# Designing a nanobody against a C-type lysozyme inhibitor domain

How can a binder grip a surface made largely of carboxylates, threonines and glycines? Charged groups are costly to pull out of water unless they find new partners, and glycine offers little beyond backbone. That is the problem posed by a patch of strands and loops on our target, a C-type lysozyme inhibitor domain-containing protein from Alphaproteobacteria. All structures and binding effects here are computed, not measured in a laboratory.

Target sequence: MSGFAAVALMLGLGLPAAANAEGARIVFDCTGADGTITRFVVAPVETDATGKGPIRVIFSGKTYDGVAASNRGPFQFGTEAEHFALLIEGEADGGGLKAQLHHATATASTLTPFTCETDI

Starting nanobody: EVQLVESGGGLVQAGGSLGLSCSASGLIFSSSSFGWYRQAPGKQREFVARIGRRGSTVYADTVKGRFTISRDNAKNTVYLQMNSLKPEDTAVYYCSSRDRGGDSYWGQGTLVTVSS

Modelled complex:
């Protein structure tokens, strides 16, 4: 048997189960200087126990491929033409996180500061 | 069904102080972040302050050092203490909440008038 039954069982289960676990995603709600709240959803694809490895990031209504250096970032994501890095720089009062978003294209590079909250 | 009710607005002299309250119901308060925004006549709504679920704060530059946002999870209430008030602080002040799912809710607003 060509392994058709084994492939069908894997597809029928919809697993790997770890990808559907409640604690798999990291959600950052980040407040900018103008009070705008930006959400980053970091979904592990194949990360180790420290959170290092391939991720997907949902940001501004798009899903990007990316890589995490750890559960606390940096989280790098984007396309060949448009790169983002969410950098966790330290802690703020009340358990918030100081962060910056680096946004780079062929013609521009910006850093946007945030104060972020997460559920981890 | 979420309700945010602002109170504490009124008329105050320049240099004075005023405390606003925002009473929240129909939400999980400890899992929500809150903010104050204001809108003066003929102007766009602007950010004043936000407080996170665990108490982190962000202030607009125009109010830093004069305004303090706080929250009391036991009372389901968010506060804005406004000191050293100026005529340009005159506005309708709105309380806003954001839940863990990212949905936002708004109160009806409370009017603050600062006379010179």
């Amino acid at each position: 048997m060509s392994g058709f039954a084994a492939v069908a069982l894997m597809l029928g289960l919809g697993l790997p189960a770890a990808a559907n676990a409640e604690g798999a995603r990291i959600v950052f709600d980040c407040t900018g200087a103008d009070g705008t709240i930006t959400r980053f959803v970091v979904a592990p694809v194949e990360t180790d126990a420290t959170g290092k490895g391939p991720i997907r990031v949902i940001f501004s209504g798009k899903t990007y491929d990316g890589v995490a250096a750890s559960n606390r970032g940096p989280f790098q994501f984007g396309t060949e033409a448009e790169h983002f890095a969410l950098l966790i720089e330290g802690e703020a009062d009340g358990g918030g996180l100081k962060a910056q978003l680096h946004h780079a294209t062929a013609t521009a590079s910006t850093l946007t500061p945030f104060t972020c909250e997460t559920d981890i | 069904e979420v309700q945010l009710v602002e109170s504490g607005g009124g008329l105050v002299q320049a240099g004075g102080s005023l405390g606003l309250s925002c009473s929240a119901s129909g939400l999980i308060f400890s899992s929500s972040s809150f903010g104050w925004y204001r809108q003066a006549p003929g102007k766009q709504r602007e950010f004043v302050a936000r407080i996170g679920r665990r108490g982190s704060t962000v202030y607009a530059d125009t109010v830093k050092g004069r305004f303090t946002i706080s929250r009391d999870n036991a009372k389901n209430t968010v506060y804005l203490q406004m000191n050293s008030l100026k005529p340009e602080d005159t506005a309708v002040y709105y309380c806003s909440s954001r839940d863990r799912g990212g949905d936002s809710y708004w109160g009806q607003g409370t009017l603050v008038t600062v006379s010179s």

Numbering is sequential along each chain, without an antibody scheme. Each candidate mutates the parent sequence, the best nanobody so far, and replaces it only if predicted binding improves.

Candidate 1. Arg50Lys+Ser56Gly is a far poorer predicted binder. Both positions lie in CDR2, the second binding loop, where Arg50 rests on target Ile37 and Ser56 grazes the target around Gly94 and Glu117. The candidate cannot be placed reliably, so its contacts are unknown and neither mutation can be singled out.

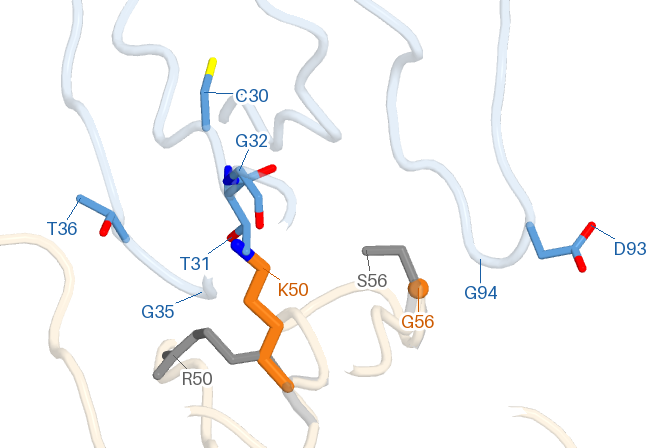
Arg50Lys+Ser56Gly is overlaid on the parent's pose, with old side chains gray, new ones orange and target residues, including Thr31, Gly35 and Gly94, blue. Each close-up shows one of several predicted models, with close polar atoms joined by dashes; a bond that most other predictions lack is treated as absent in the text.

Candidate 2. Gly101Gln leaves predicted binding essentially unchanged. Either residue at this CDR3 position only brushes target Arg39. Elsewhere, binder Arg54 and Ser56 gain packing while Arg98 loses its salt bridge to target Asp29, changes that may offset each other.

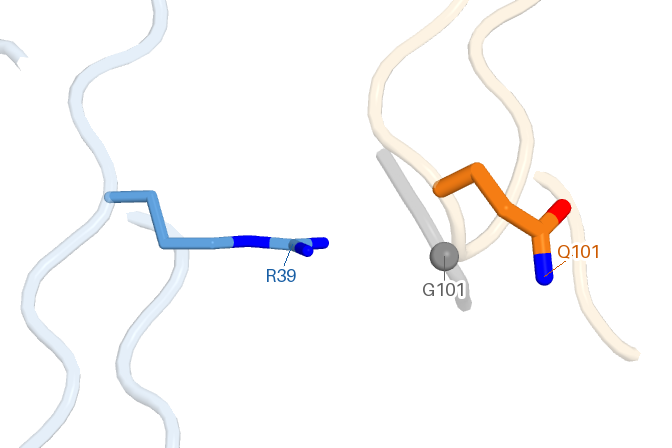
Gly101Gln is shown with target Arg39.

Candidate 3. With Ser33Gly+Ser56Gly, computed binding goes down sharply. Ser33, in CDR1, and Ser56 both lightly touch target Glu117 in the parent, and no dependable pose emerges without them. Glycine removes a hydroxyl at each site and may leave the loops too flexible.

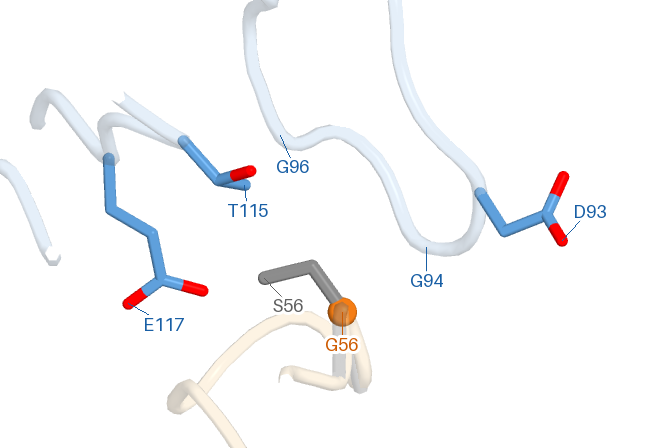
Ser56Gly is overlaid on the parent's pose near target Asp93, Gly94, Gly96, Thr115 and Glu117.

Candidate 4. Gly52Lys is predicted to weaken binding greatly. Gly52, in CDR2, just reaches target Glu117, but the lysine version has no trustworthy placement. A positive charge seems a natural partner for glutamate, yet there may be no room for a side chain here.

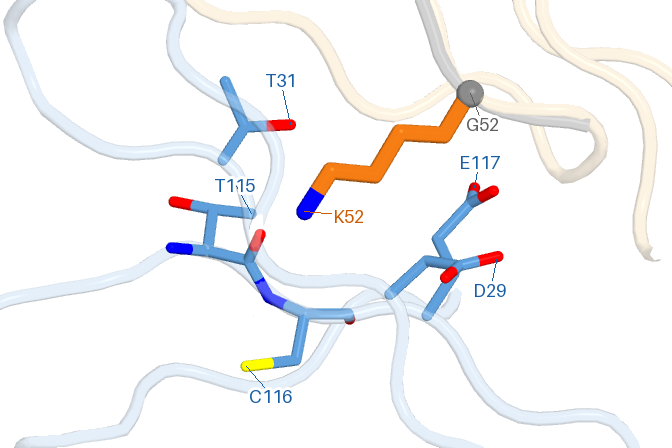
Gly52Lys is overlaid on the parent's pose beside target Asp29, Thr31, Thr115 and Glu117.

Candidate 5. Ser104Glu is a better predicted binder and becomes the parent sequence. Neither residue at this CDR3 position keeps steady contact with the target, so the effect is presumably indirect. Binder Phe47 gains packing on target Ala33, while binder Arg54 now lies against target Glu117 and the Gly55 backbone hydrogen-bonds to it. Binder Arg98 loses its salt bridge to target Asp29 but escapes the like charge of target Arg39.

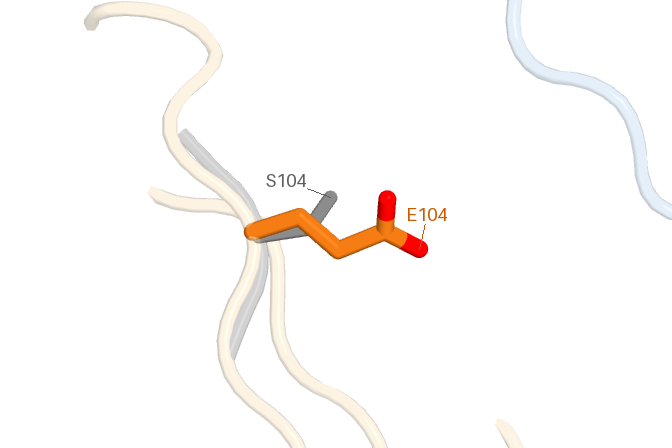
Ser104Glu is shown with the old binder overlaid on the new pose and no target residue near enough to draw.

Candidate 6. Arg98Ile makes no real difference to computed binding. Both side chains lean from CDR3 onto target Ile37, suggesting that the hydrocarbon part of arginine supplies this contact. A new salt bridge from binder Arg53 to target Asp119 brings no net benefit.

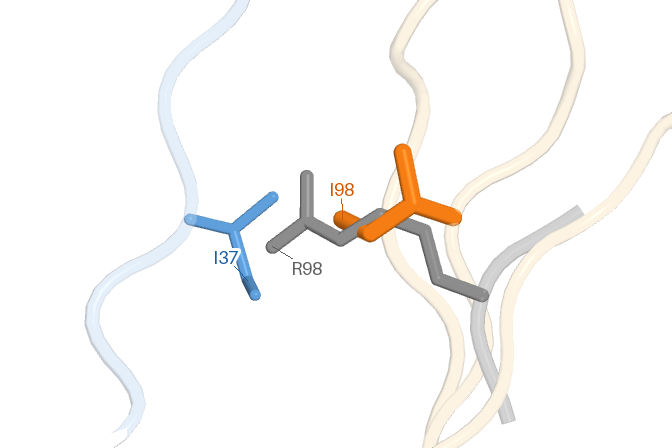
Arg98Ile appears beside target Ile37.

Candidate 7. After Gly101Ala, predicted binding is about the same. Neither residue holds a lasting target contact, so the added methyl group probably has nothing to engage.

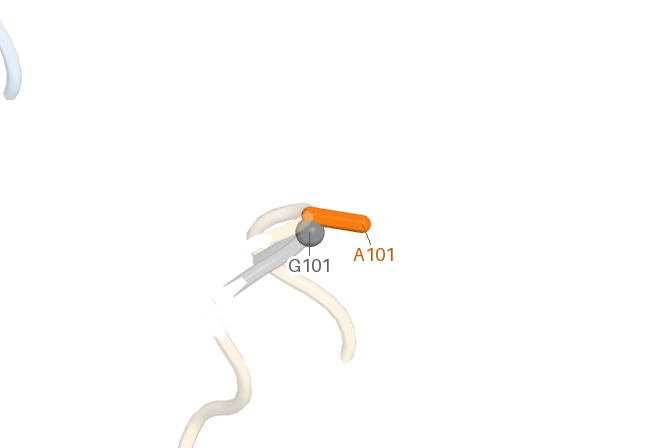
Gly101Ala is shown with no target residue close enough to draw.

Candidate 8. Val58Thr is predicted to weaken binding. In CDR2, Val58 spans target Thr31 and Thr115, whereas threonine keeps only Thr31. The two side chains are nearly the same shape, so exchanging a methyl for a hydroxyl likely spoils a small hydrophobic contact.

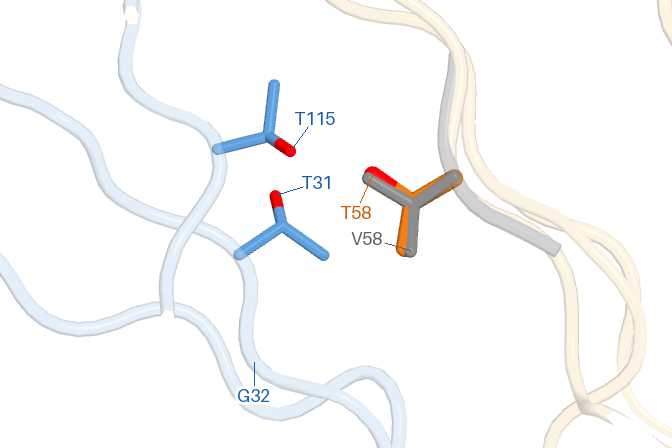
Val58Thr is drawn with target Thr31, Gly32 and Thr115.

Candidate 9. Val58Gln is a much poorer predicted binder. Valine's fit against the two target threonines gives way to an uncertain pose. Glutamine is both polar and longer, which supports the inference that this spot suits a compact, nonpolar residue.

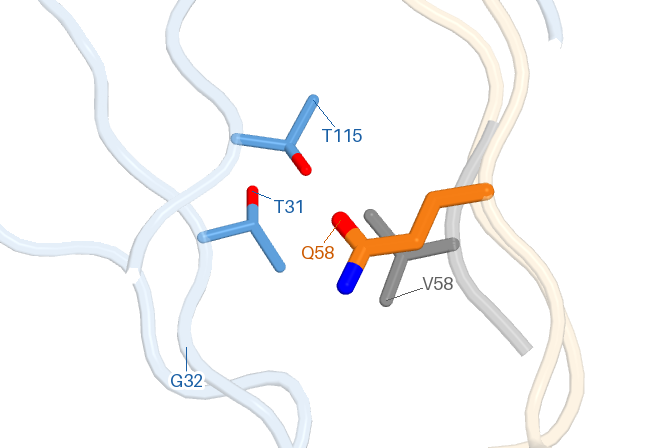
Val58Gln is drawn with target Thr31, Gly32 and Thr115.

Candidate 10. For Arg53Lys+Ser56Lys, predicted binding is severely reduced. In the parent's CDR2, Arg53 forms a salt bridge with target Asp29, Ser56 nestles against target Gly95, and both hydrogen-bond to target Glu117. The candidate has no convincing pose. Crowding at position 56 is one possible cause, though either mutation could be responsible.

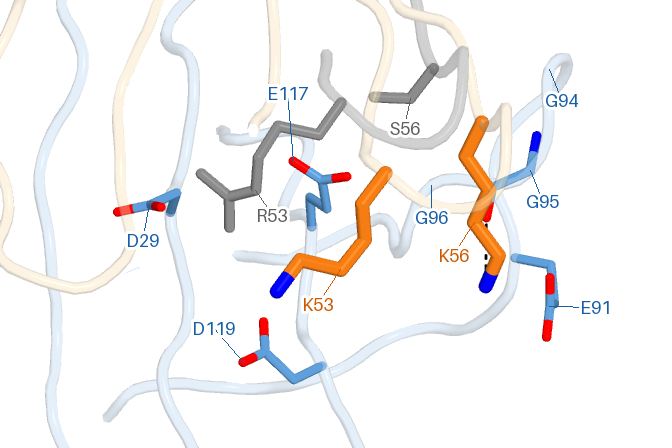
Arg53Lys+Ser56Lys is shown among target residues including Asp29, Gly95, Glu117 and Asp119.

Candidate 11. Arg54Lys+Ser56Thr is predicted to strengthen binding, and both mutations join the parent sequence. Lys54, in CDR2, keeps arginine's hydrogen bonds to target Glu117 and the Thr118 backbone but no longer lies against Asp119. Thr56 retains serine's contacts and adds packing on target Gly96 and a hydrogen bond to its backbone. These may outweigh the losses, which include binder Phe47's contact with target Ala33, but the two mutations' contributions cannot be separated.

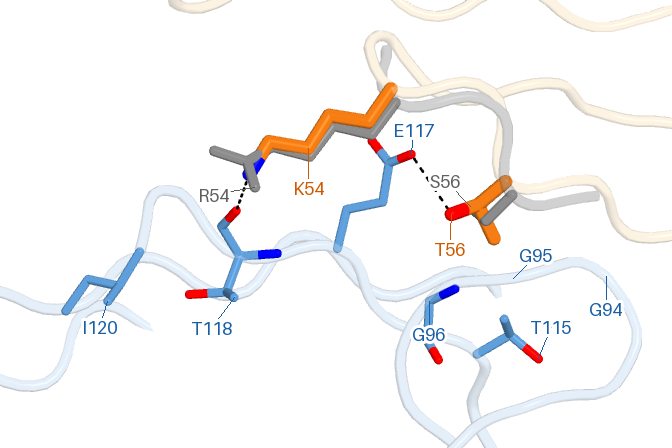
Arg54Lys+Ser56Thr appears with target residues including Gly95, Gly96, Glu117 and Thr118.

Candidate 12. With Arg53Asp+Thr56Asn, computed binding goes down steeply. Asp53 puts a negative charge next to target Glu117, and Asn56 keeps threonine's packing without its hydrogen bonds. Binder positions 53 through 56 all lose their backbone hydrogen bonds to Glu117, plausibly because repulsion, the altered side chain at 56, or both displace the loop.

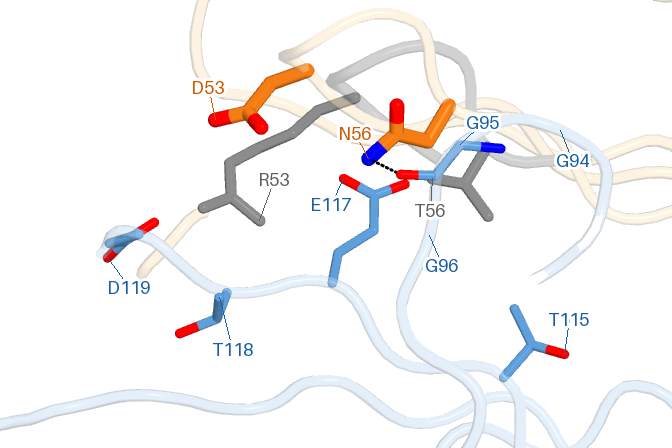
Arg53Asp+Thr56Asn is shown near target Gly95, Gly96, Glu117 and Asp119.

Candidate 13. Thr56His+Gly101Gln is a poorer predicted binder. His56 keeps a side-chain hydrogen bond to target Glu117, but the backbone bonds from binder positions 55 and 56 disappear, as does the bond to target Gly96. Position 101 still only skims target Arg39. Since Gly101Gln alone is neutral in candidate 2, the bulky histidine is the likelier cause.

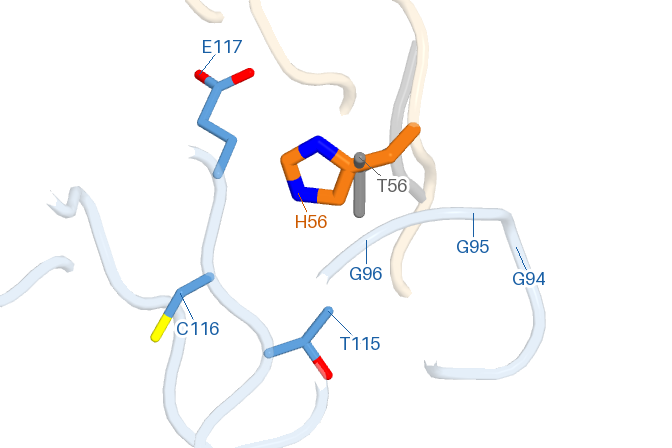
Thr56His is drawn with target residues including Gly95, Gly96 and Glu117.

Candidate 14. Arg98Ile, tried on the current parent sequence, leaves predicted binding level. Isoleucine again takes over the contact with target Ile37, so the positive charge appears dispensable in both backgrounds.

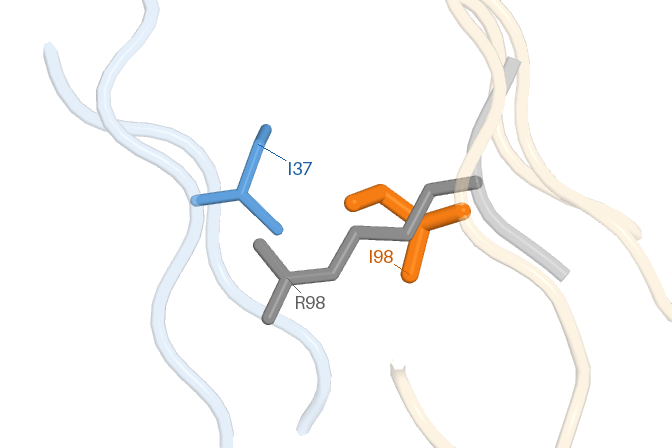
Arg98Ile is shown next to target Ile37.

Candidate 15. With Thr57Val, computed binding holds steady. This CDR2 position pairs with target Gly94 through a backbone-to-backbone hydrogen bond, which survives the change of side chain. Valine adds packing on Gly94 without a clear gain, so Thr57 stays.

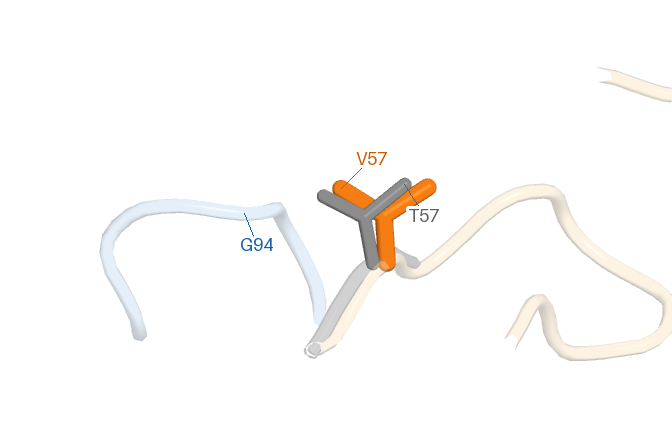
Thr57Val appears beside target Gly94.

Candidate 16. Gly52Ser greatly reduces predicted binding. Serine forms a hydrogen bond to target Glu117, which glycine only grazes, but binder Arg53 and Lys54 lose their backbone bonds to that residue. Binder Arg50 also leaves target Thr31, and a new salt bridge from Arg53 to target Asp119 does not compensate. Together with Gly52Lys, this suggests that the loop needs glycine's small size or backbone freedom.

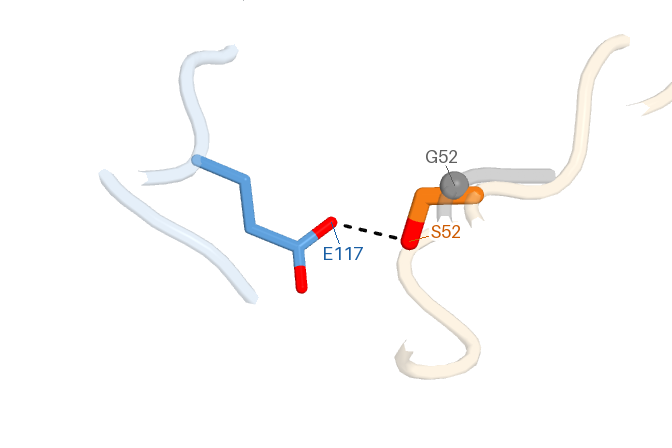
Gly52Ser is shown with target Glu117.

Candidate 17. For Thr56Ser+Gly102Leu, predicted binding is improved, and both mutations are kept. In CDR3, Leu102 lies against target Arg39, which glycine hardly reaches. Ser56 gives up target Gly96 but retains the hydrogen bonds to Glu117. Elsewhere, binder Phe47 regains target Ala33, Arg53 forms a salt bridge with target Asp119, and Thr57 adds a hydrogen bond to the target Gly94 backbone. Leucine's packing may contribute, but neither mutation is tested alone.

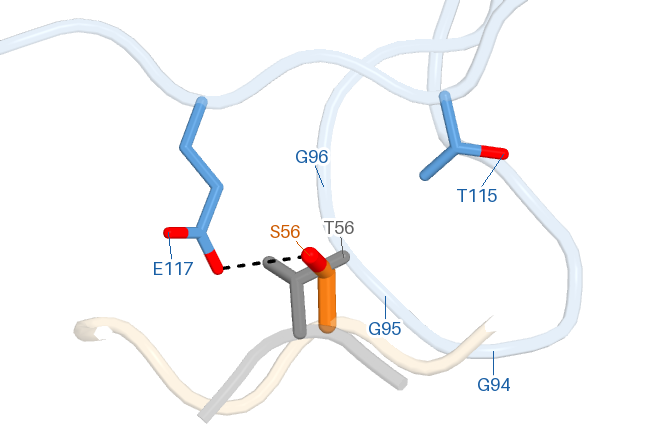
Thr56Ser is drawn with target Gly94, Gly95, Gly96, Thr115 and Glu117.

Candidate 17 is the best design overall, a far better predicted binder than the starting nanobody, with a confidently modelled interface. It carries Arg54Lys+Gly102Leu+Ser104Glu, position 56 having returned to serine.

Final nanobody: EVQLVESGGGLVQAGGSLGLSCSASGLIFSSSSFGWYRQAPGKQREFVARIGRKGSTVYADTVKGRFTISRDNAKNTVYLQMNSLKPEDTAVYYCSSRDRGLDEYWGQGTLVTVSS

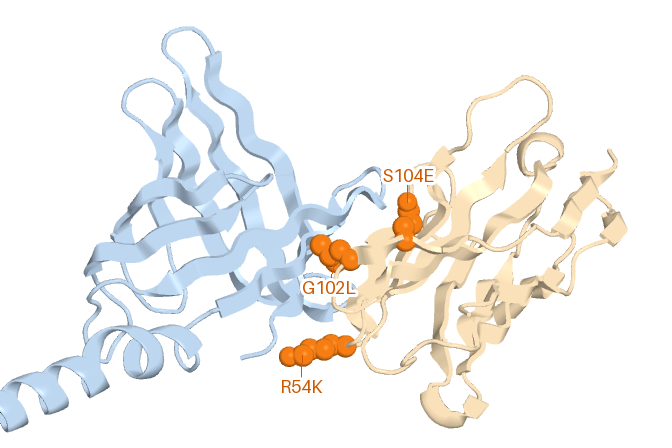
The final complex shows the target in pale blue and the binder in pale orange, with side chains that differ from the start as orange spheres.

Above all, the predictions favor a CDR2 loop that holds target Glu117 through the backbone of binder positions 53 to 56. The preferred loop has glycine at 52, arginine at 53, lysine or arginine at 54, glycine at 55 and a small hydroxyl-bearing residue, serine or threonine, at 56. Position 57 pairs with target Gly94 as either threonine or valine, while 58 favors nonpolar valine against target Thr31 and Thr115.

Around this core, binder framework residues Tyr37 and Phe47 meet the target from Ala33 to Gly35, though neither is varied, and binder Arg50 covers target Thr31 and Ile37. In CDR3, arginine or isoleucine at 98 serves against target Ile37, while the Arg100 backbone and Leu102 engage target Arg39. Glutamate is favored at 104 despite making no steady contact.

The predictions argue against side chains at 52 and polar replacements at 58. Less certainly, because the mutations come in pairs, they disfavor replacing Arg50 or Arg53, or putting glycine, asparagine, histidine or lysine at 56. On this acidic surface, an extra positive charge or hydrogen bond appears to be worth less than preserving the loop's backbone fit.